How can a small protein grip a surface where the oily side chains of β-strands and loops lie among charged groups and exposed backbone? Burying the oily parts is favorable, but any polar group stripped of water needs a new partner. The target here is the T9SS C-terminal target domain-containing protein of Brumimicrobium aurantiacum, and the binder is a 94-residue minibinder. All structures and outcomes below are computed predictions, untested at the bench.

Target: MTSSGICYPNPASNAHILVVNGFEQKKLIVELFDLQGRRLETIYNGVADKKQTFEINVSHLNSGMYFYSVKSEGIHKSIRFIKQ

Starting binder: SEFVDKFSLKALNKAALILEKKSKKEVIEIKKEIKKELKKEDLEEYGESVDDYIDLIAFPEEEKSYKSGFFMGESGGIALAFYYLYLKKKGLLN

Structure prediction before any mutation:
């Protein structure tokens, strides 16, 4: 089955929710990146539960485009969002 | 990367917003144009990363698995930096 990820609201103002599925009981690393490819934050690094929901404050980010990188056991997904 | 660091986040965001509005047909041509600017060695090394990064920006809702690590480190912004240069050369930046 496919893994998935989504964040909302997108665009985000102060905070938003990132939901990732399909990684239950697997090592999961979730990181925030800017357009220069720099890692800004590590959101999660551990074994994933059934459904992982992350409430993330983004009020400190400048307006622009950003990515969450979601990695697990050879699978890599990226989720794009806009910070207002 | 030293190359990508020469481009401000403001400049890269400007290019990304333009790219976001492109059709699939236009994106195919954009990938070709960016790859023309790459040396043969760079094309072999980064060609797939260019395609993936452009697709992520232009079509974020499409489900894709990417090769591990292509967003980690210095290759993440190379495609967008070349796209910015292309736009600048063509007079398509405001």
């Amino acid at each position: 089955m496919t893994s998935s990820g989504i964040c909302y609201p997108n665009p985000a103002s102060n905070a938003h929710i990132l939901v990732v599925n399909g990684f239950e009981q697997k090592k999961l690393i979730v990181e925030l990146f800017d357009l220069q490819g720099r890692r800004l934050e590590t959101i999660y690094n551990g074994v994933a539960d059934k459904k992982q929901t992350f409430e993330i404050n983004v009020s400190h980010l400048n307006s622009g485009m950003y990515f969450y990188s979601v990695k697990s056991e050879g699978i890599h997904k990226s989720i794009r969002f806009i910070k207002q | 990367s030293e190359f990508v660091d020469k481009f401000s986040l403001k400049a890269l965001n400007k290019a990304a917003l333009i790219l976001e509005k492109k059709s699939k047909k236009e994106v195919i041509e954009i990938k070709k144009e960016i790859k023309k600017e790459l040396k043969k060695e760079d094309l072999e090394e980064y060609g797939e990363s260019v395609d993936d990064y452009i697709d992520l920006i232009a079509f974020p809702e499409e489900e894709k698995s990417y090769k591990s690590g292509f967003f980690m480190g210095e290759s993440g912004g190379i495609a967008l930096a070349f796209y910015y240069l292309y736009l600048k050369k063509k007079g398509l930046l405001n």

Each mutant is made from, and compared with, the template: the best design so far. Replacements are always in the binder.

## Mutant 1: L9Q/G69L

Leu9, in binder helix 2, rests against the target's Asp34–Leu35–Gln36 loop, while binder Gly69 grazes target Lys71 and His76. Is predicted binding stronger or weaker after L9Q/G69L?

Weaker. Gln9 only brushes Asp34 and Gln36, and Leu69 finds no lasting partner. Lost hydrophobic contact with Leu35 is a plausible cause, though either replacement could contribute.

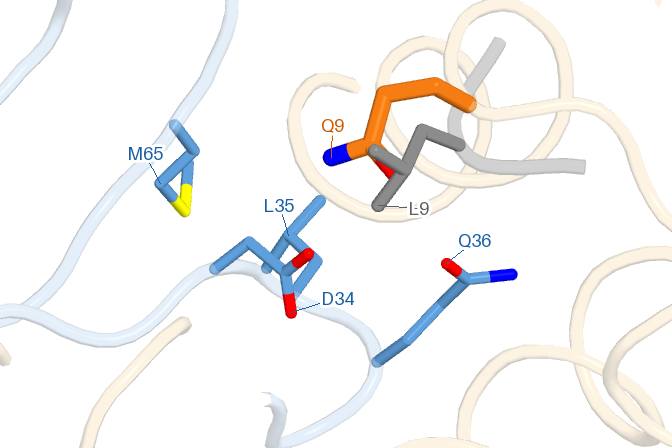
L9Q beside target Asp34, Leu35 and Gln36, with the old side chain gray, the new one orange and target residues blue. Dashes in these pictures mark polar contacts in a single prediction; the discussion ignores those that don't recur across predictions.

## Mutant 2: L56F/K67R

Leu56, in binder helix 4, lies on target Phe67 and Ser78. The binder's Lys67 makes a backbone hydrogen bond to target His76. What would you anticipate from L56F/K67R?

Essentially no predicted change. Phe56 keeps both partners and reaches target Arg80, but Arg67 loses the hydrogen bond and some packing elsewhere disappears. Gains and losses may cancel.

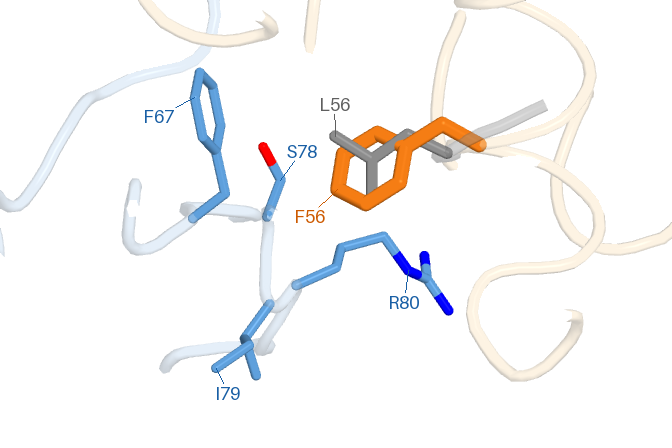
L56F with target Phe67, Ser78 and Arg80.

## Mutant 3: L9V/E63Y

Binder Leu9 contacts target residues 34–36, and loop residue Glu63 forms a salt bridge with target Lys77. After L9V/E63Y, does the binder bind more or less avidly?

Less avidly, the prediction suggests. The shorter Val9 reaches only Gln36, and Tyr63 trades the salt bridge for a glancing contact with target Ser78. Either loss could matter.

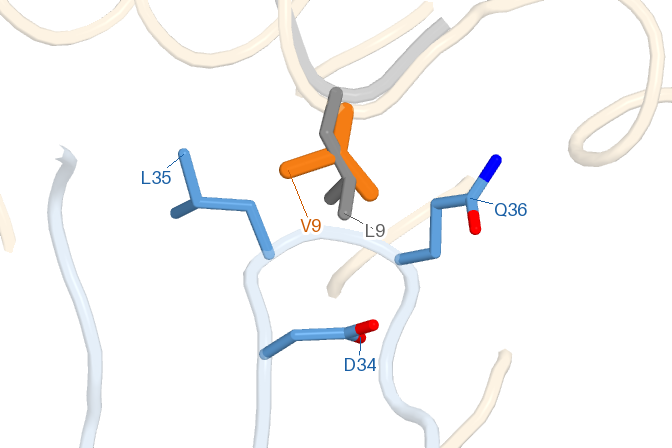
L9V with target Asp34, Leu35 and Gln36.

## Mutant 4: L9Q/E63P

The same binder residues change, Leu9 on the target's Leu35 loop and Glu63 opposite its Lys77. Is L9Q/E63P stronger or weaker?

Weaker, as modelled. Gln9 skims target Asp34, Gln36 and Arg38, and Pro63 makes no persistent contact. Binder Ala16 and Tyr66 gain packing, apparently too little to compensate.

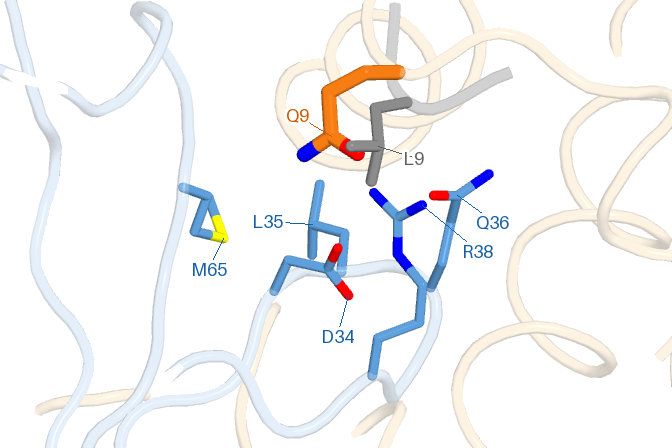
L9Q with target Asp34, Leu35, Gln36 and Arg38.

## Mutant 5: K64F

Lys64, in a binder loop, sits at the fringe of target His76 and Lys77. What do you expect of K64F?

Predicted binding stays about level. Phe64 settles against target Ser78, but binder Tyr66 loses its backbone hydrogen bond with His76, perhaps offsetting the gain.

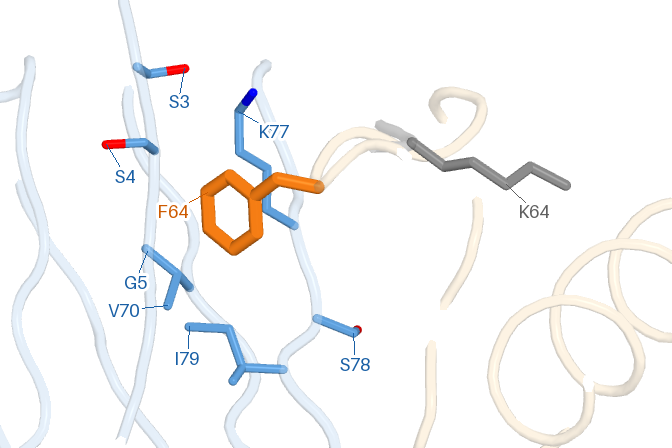
K64F near target Lys77 and Ser78, with the old binder laid onto the new pose.

## Mutant 6: S65T

The binder's Ser65, in the same loop, lightly touches target Ile75, His76 and Lys77. Does S65T bind more or less avidly?

Apparently neither; computed binding looks unchanged. Thr65 meets Ile75 and hydrogen-bonds to Lys77, contacts that may be worth little where water competes for them.

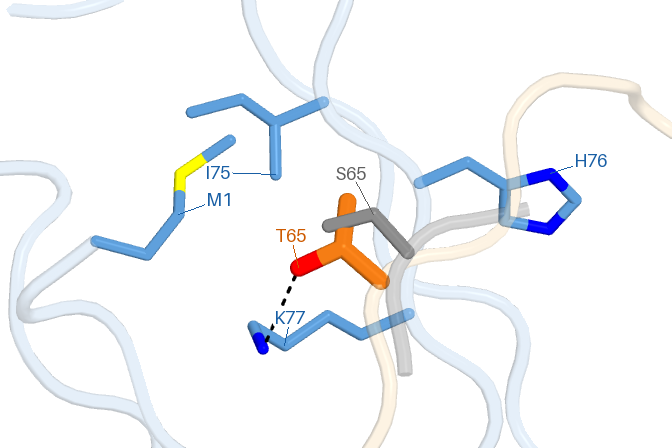
S65T with target Ile75, His76 and Lys77.

## Mutant 7: S65Y

S65Y puts an aromatic ring in place of that serine, which skirts target residues 75–77. Stronger or weaker?

The prediction is about equal. Tyr65 leans on Ile75 and Lys77. With serine, threonine and tyrosine faring alike, this position seems permissive.

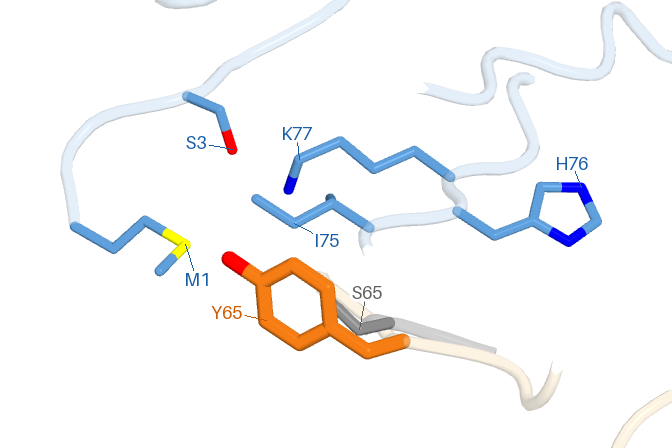
S65Y with target Ile75, His76 and Lys77.

## Mutant 8: D5K/L9Y

Asp5, in binder helix 1, pairs with target Arg38, and Leu9 covers the neighboring Leu35 loop. What outcome would you anticipate for D5K/L9Y?

A predicted decline. Lys5, now of like charge, loses Arg38, and Tyr9 retains only target Asp34. Every Leu9 replacement tried gives up Leu35, which suggests leucine fits best, although none is tested alone.

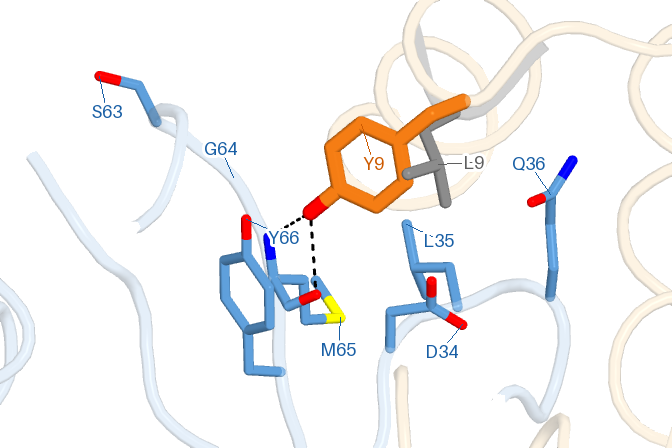
L9Y with target Asp34, Leu35 and Gln36.

## Mutant 9: S8N

Ser8, in the loop before binder helix 2, makes slight contact with target Gln36. After S8N, is binding more or less avid?

Less avid, by the computation. Asn8 touches Gln36 just as lightly, so the contacts do not explain the result.

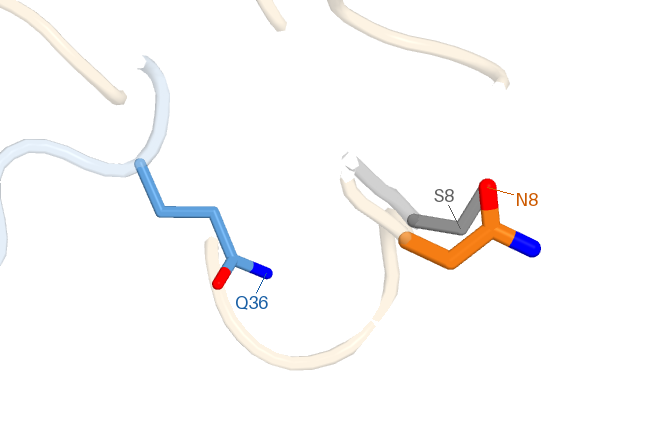
S8N beside target Gln36.

## Mutant 10: F71G/M72Y

In a binder loop, Phe71 lies against target His76 and Met72 against target Phe33. Which word fits F71G/M72Y, stronger or weaker?

Stronger, in the prediction, and this mutant becomes the template. Tyr72 contacts target Leu35 and Phe67, hydrogen-bonds to the Leu35 backbone, and bonds through its own backbone to Ser78. Gly71 makes only faint contacts, and binder Tyr53 leaves Phe67. Tyrosine's ring and hydroxyl seem suited to this mixed surface, and glycine may let the loop adjust, but their contributions cannot be separated.

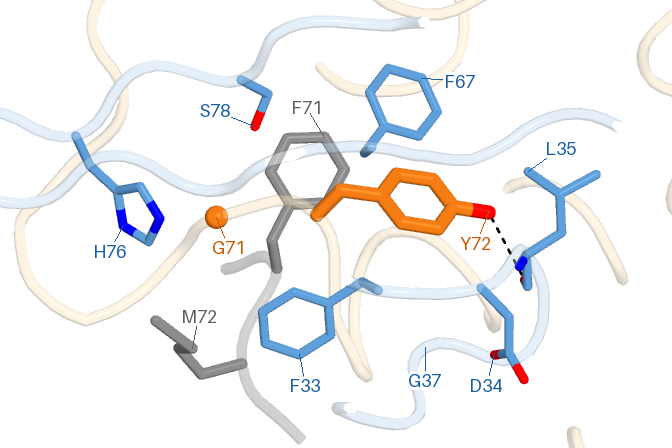
F71G/M72Y with target Phe33, Leu35, Phe67, His76 and Ser78, the old binder laid onto the new pose.

## Mutant 11: L56W/G71M

Binder Leu56 sits on target Phe67 and Ser78, and Gly71 brushes target Ser69, His76 and Ser78. What would L56W/G71M do to binding?

A steep decline is predicted. Trp56 keeps both partners, but Met71 has no stable contact. Binder Asn13 and Ile57 lose packing, and Phe70 loses its backbone bond to target His76. Added bulk at either position may disturb the fit.

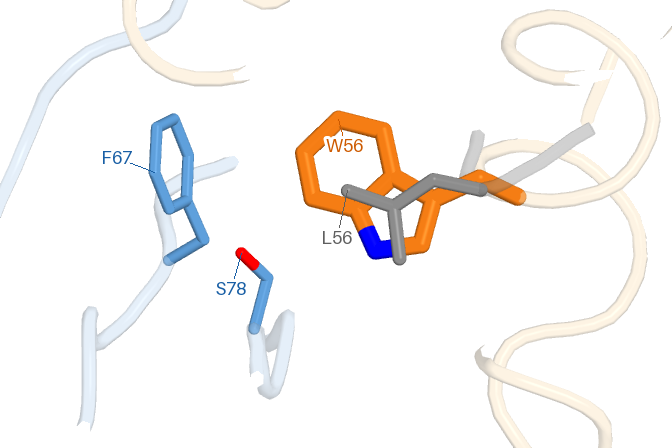
L56W with target Phe67 and Ser78.

## Mutant 12: L56A

L56A trims the binder leucine that spans target Phe67 and Ser78. Does this mutant bind more or less avidly?

Less avidly, according to the model. Ala56 reaches only Phe67. Binder Tyr72 loses its hold on target Leu35 and Phe67, which Tyr53 takes up instead. A larger side chain at 56 probably helps organize this patch.

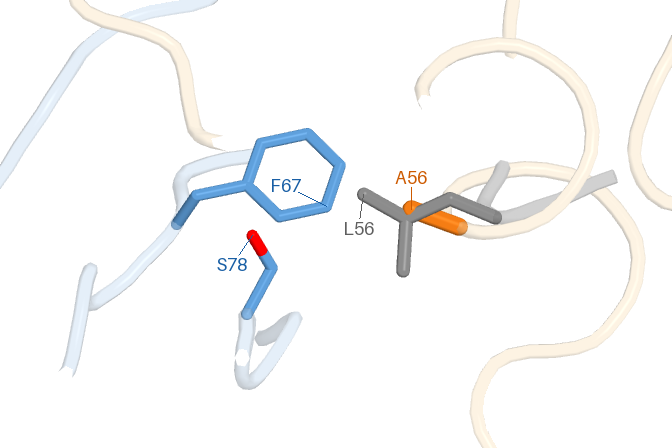
L56A with target Phe67 and Ser78.

## Mutant 13: L17F

Leu17, in binder helix 2, has no consistent contact with the target. Is L17F stronger or weaker?

Predicted binding is stronger, and L17F joins the template. Phe17 reaches target Gly64, Met65 and Ile82. The larger ring likely covers nonpolar surface that leucine leaves open.

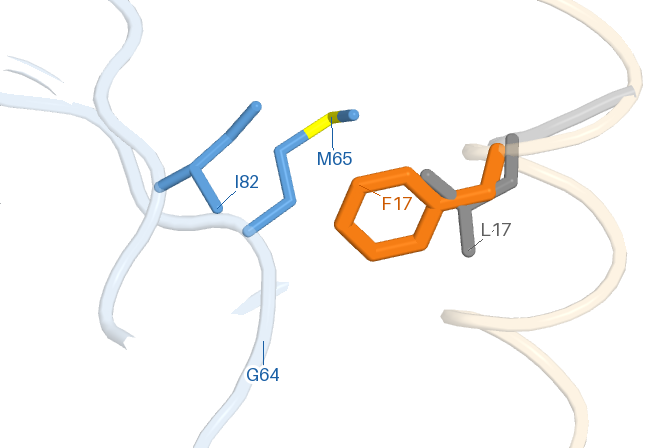
L17F with target Gly64, Met65 and Ile82.

## Mutant 14: P60D

Pro60, in the loop after binder helix 4, rests against target Arg80. What do you anticipate from P60D?

Predicted binding falls sharply. Asp60 forms no lasting contact, despite its charge complementing arginine. The binder shifts, pulling Leu56 off target Phe67 and Ser78, and Phe17 off Gly64. Proline's rigid ring may be holding the loop in register.

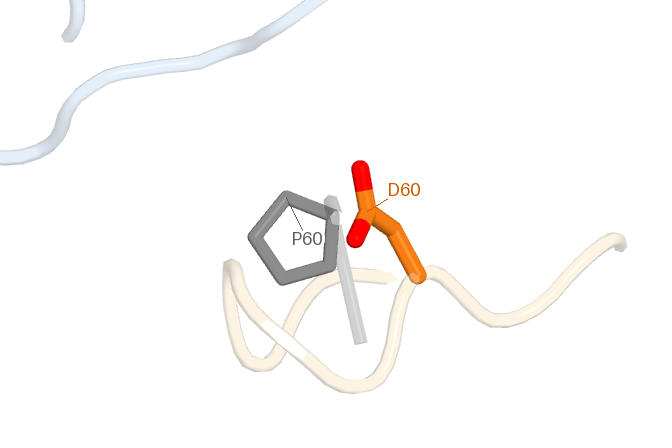
P60D, with the old binder laid onto the new pose and no target residue close enough to draw.

## Mutant 15: E63N/Y72H

In this template, binder Glu63 has no regular partner, while Tyr72 engages target Leu35, Gly37, Phe67 and Ser78. After E63N/Y72H, is binding more or less avid?

It is predicted to be less avid. Asn63 hydrogen-bonds to target Ser3 and Lys77, and His72 moves to target Phe33, Ser69 and Lys71. These new contacts probably fail to replace tyrosine's, though neither replacement is isolated.

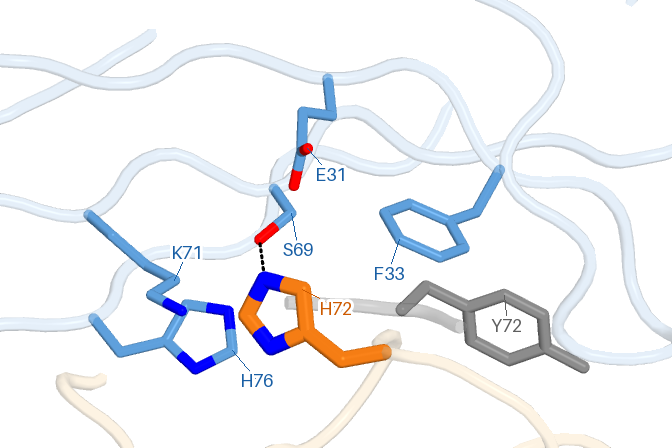
Y72H with target Phe33, Ser69 and Lys71, the old binder laid onto the new pose.

## Mutant 16: N13S

Asn13, in binder helix 2, touches target Leu35 and Gly64 and hydrogen-bonds to the Met65 backbone. Is N13S stronger or weaker?

Much weaker, as computed. Ser13 merely grazes Leu35, and binder Phe17 and Ile57 also lose packing. Serine is evidently too short to reach the backbone as the amide does.

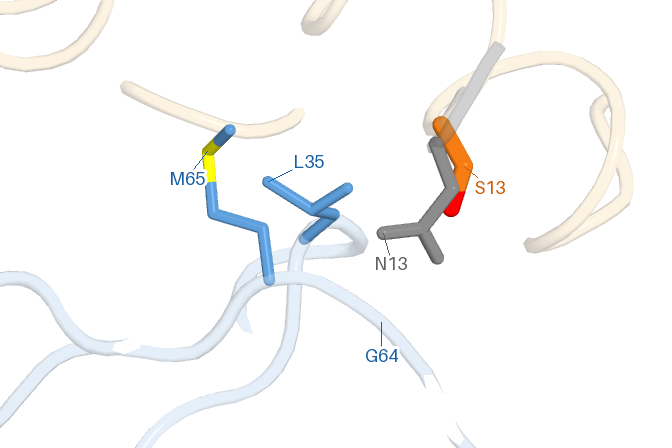
N13S with target Leu35, Gly64 and Met65.

## What the target wants

The best design is L17F/F71G/M72Y, with a confidently modelled interface and predicted binding far better than at the start.

Final binder: SEFVDKFSLKALNKAAFILEKKSKKEVIEIKKEIKKELKKEDLEEYGESVDDYIDLIAFPEEEKSYKSGFGYGESGGIALAFYYLYLKKKGLLN

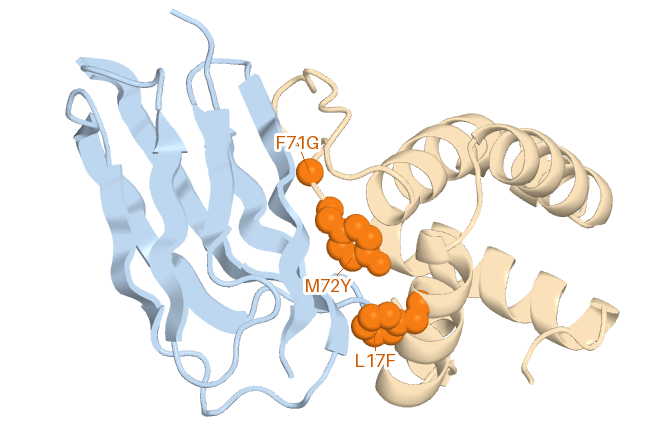
The final complex, with the target pale blue, the binder pale orange and side chains that differ from the start as orange spheres.

The predictions favor nonpolar cover for target Leu35, Met65, Phe67 and Ile82, combined with hydrogen bonds to the target's backbone. In binder helix 2, that means leucine at 9, asparagine at 13 and phenylalanine at 17. Position 56 suits leucine, with phenylalanine apparently tolerated, and position 60 suits proline. Tyrosine at 72, accompanied by glycine at 71, supplies both packing and a backbone hydrogen bond. Binder Asp5 and Glu20 keep salt bridges to target Arg38 and Arg80, though neither is tested alone.

The predictions disfavor shortening Asn13 or Leu56, putting aspartate at 60 or asparagine at 8, and combining bulky residues at 56 and 71. Extra contacts from binder positions 64 and 65 bring no computed benefit.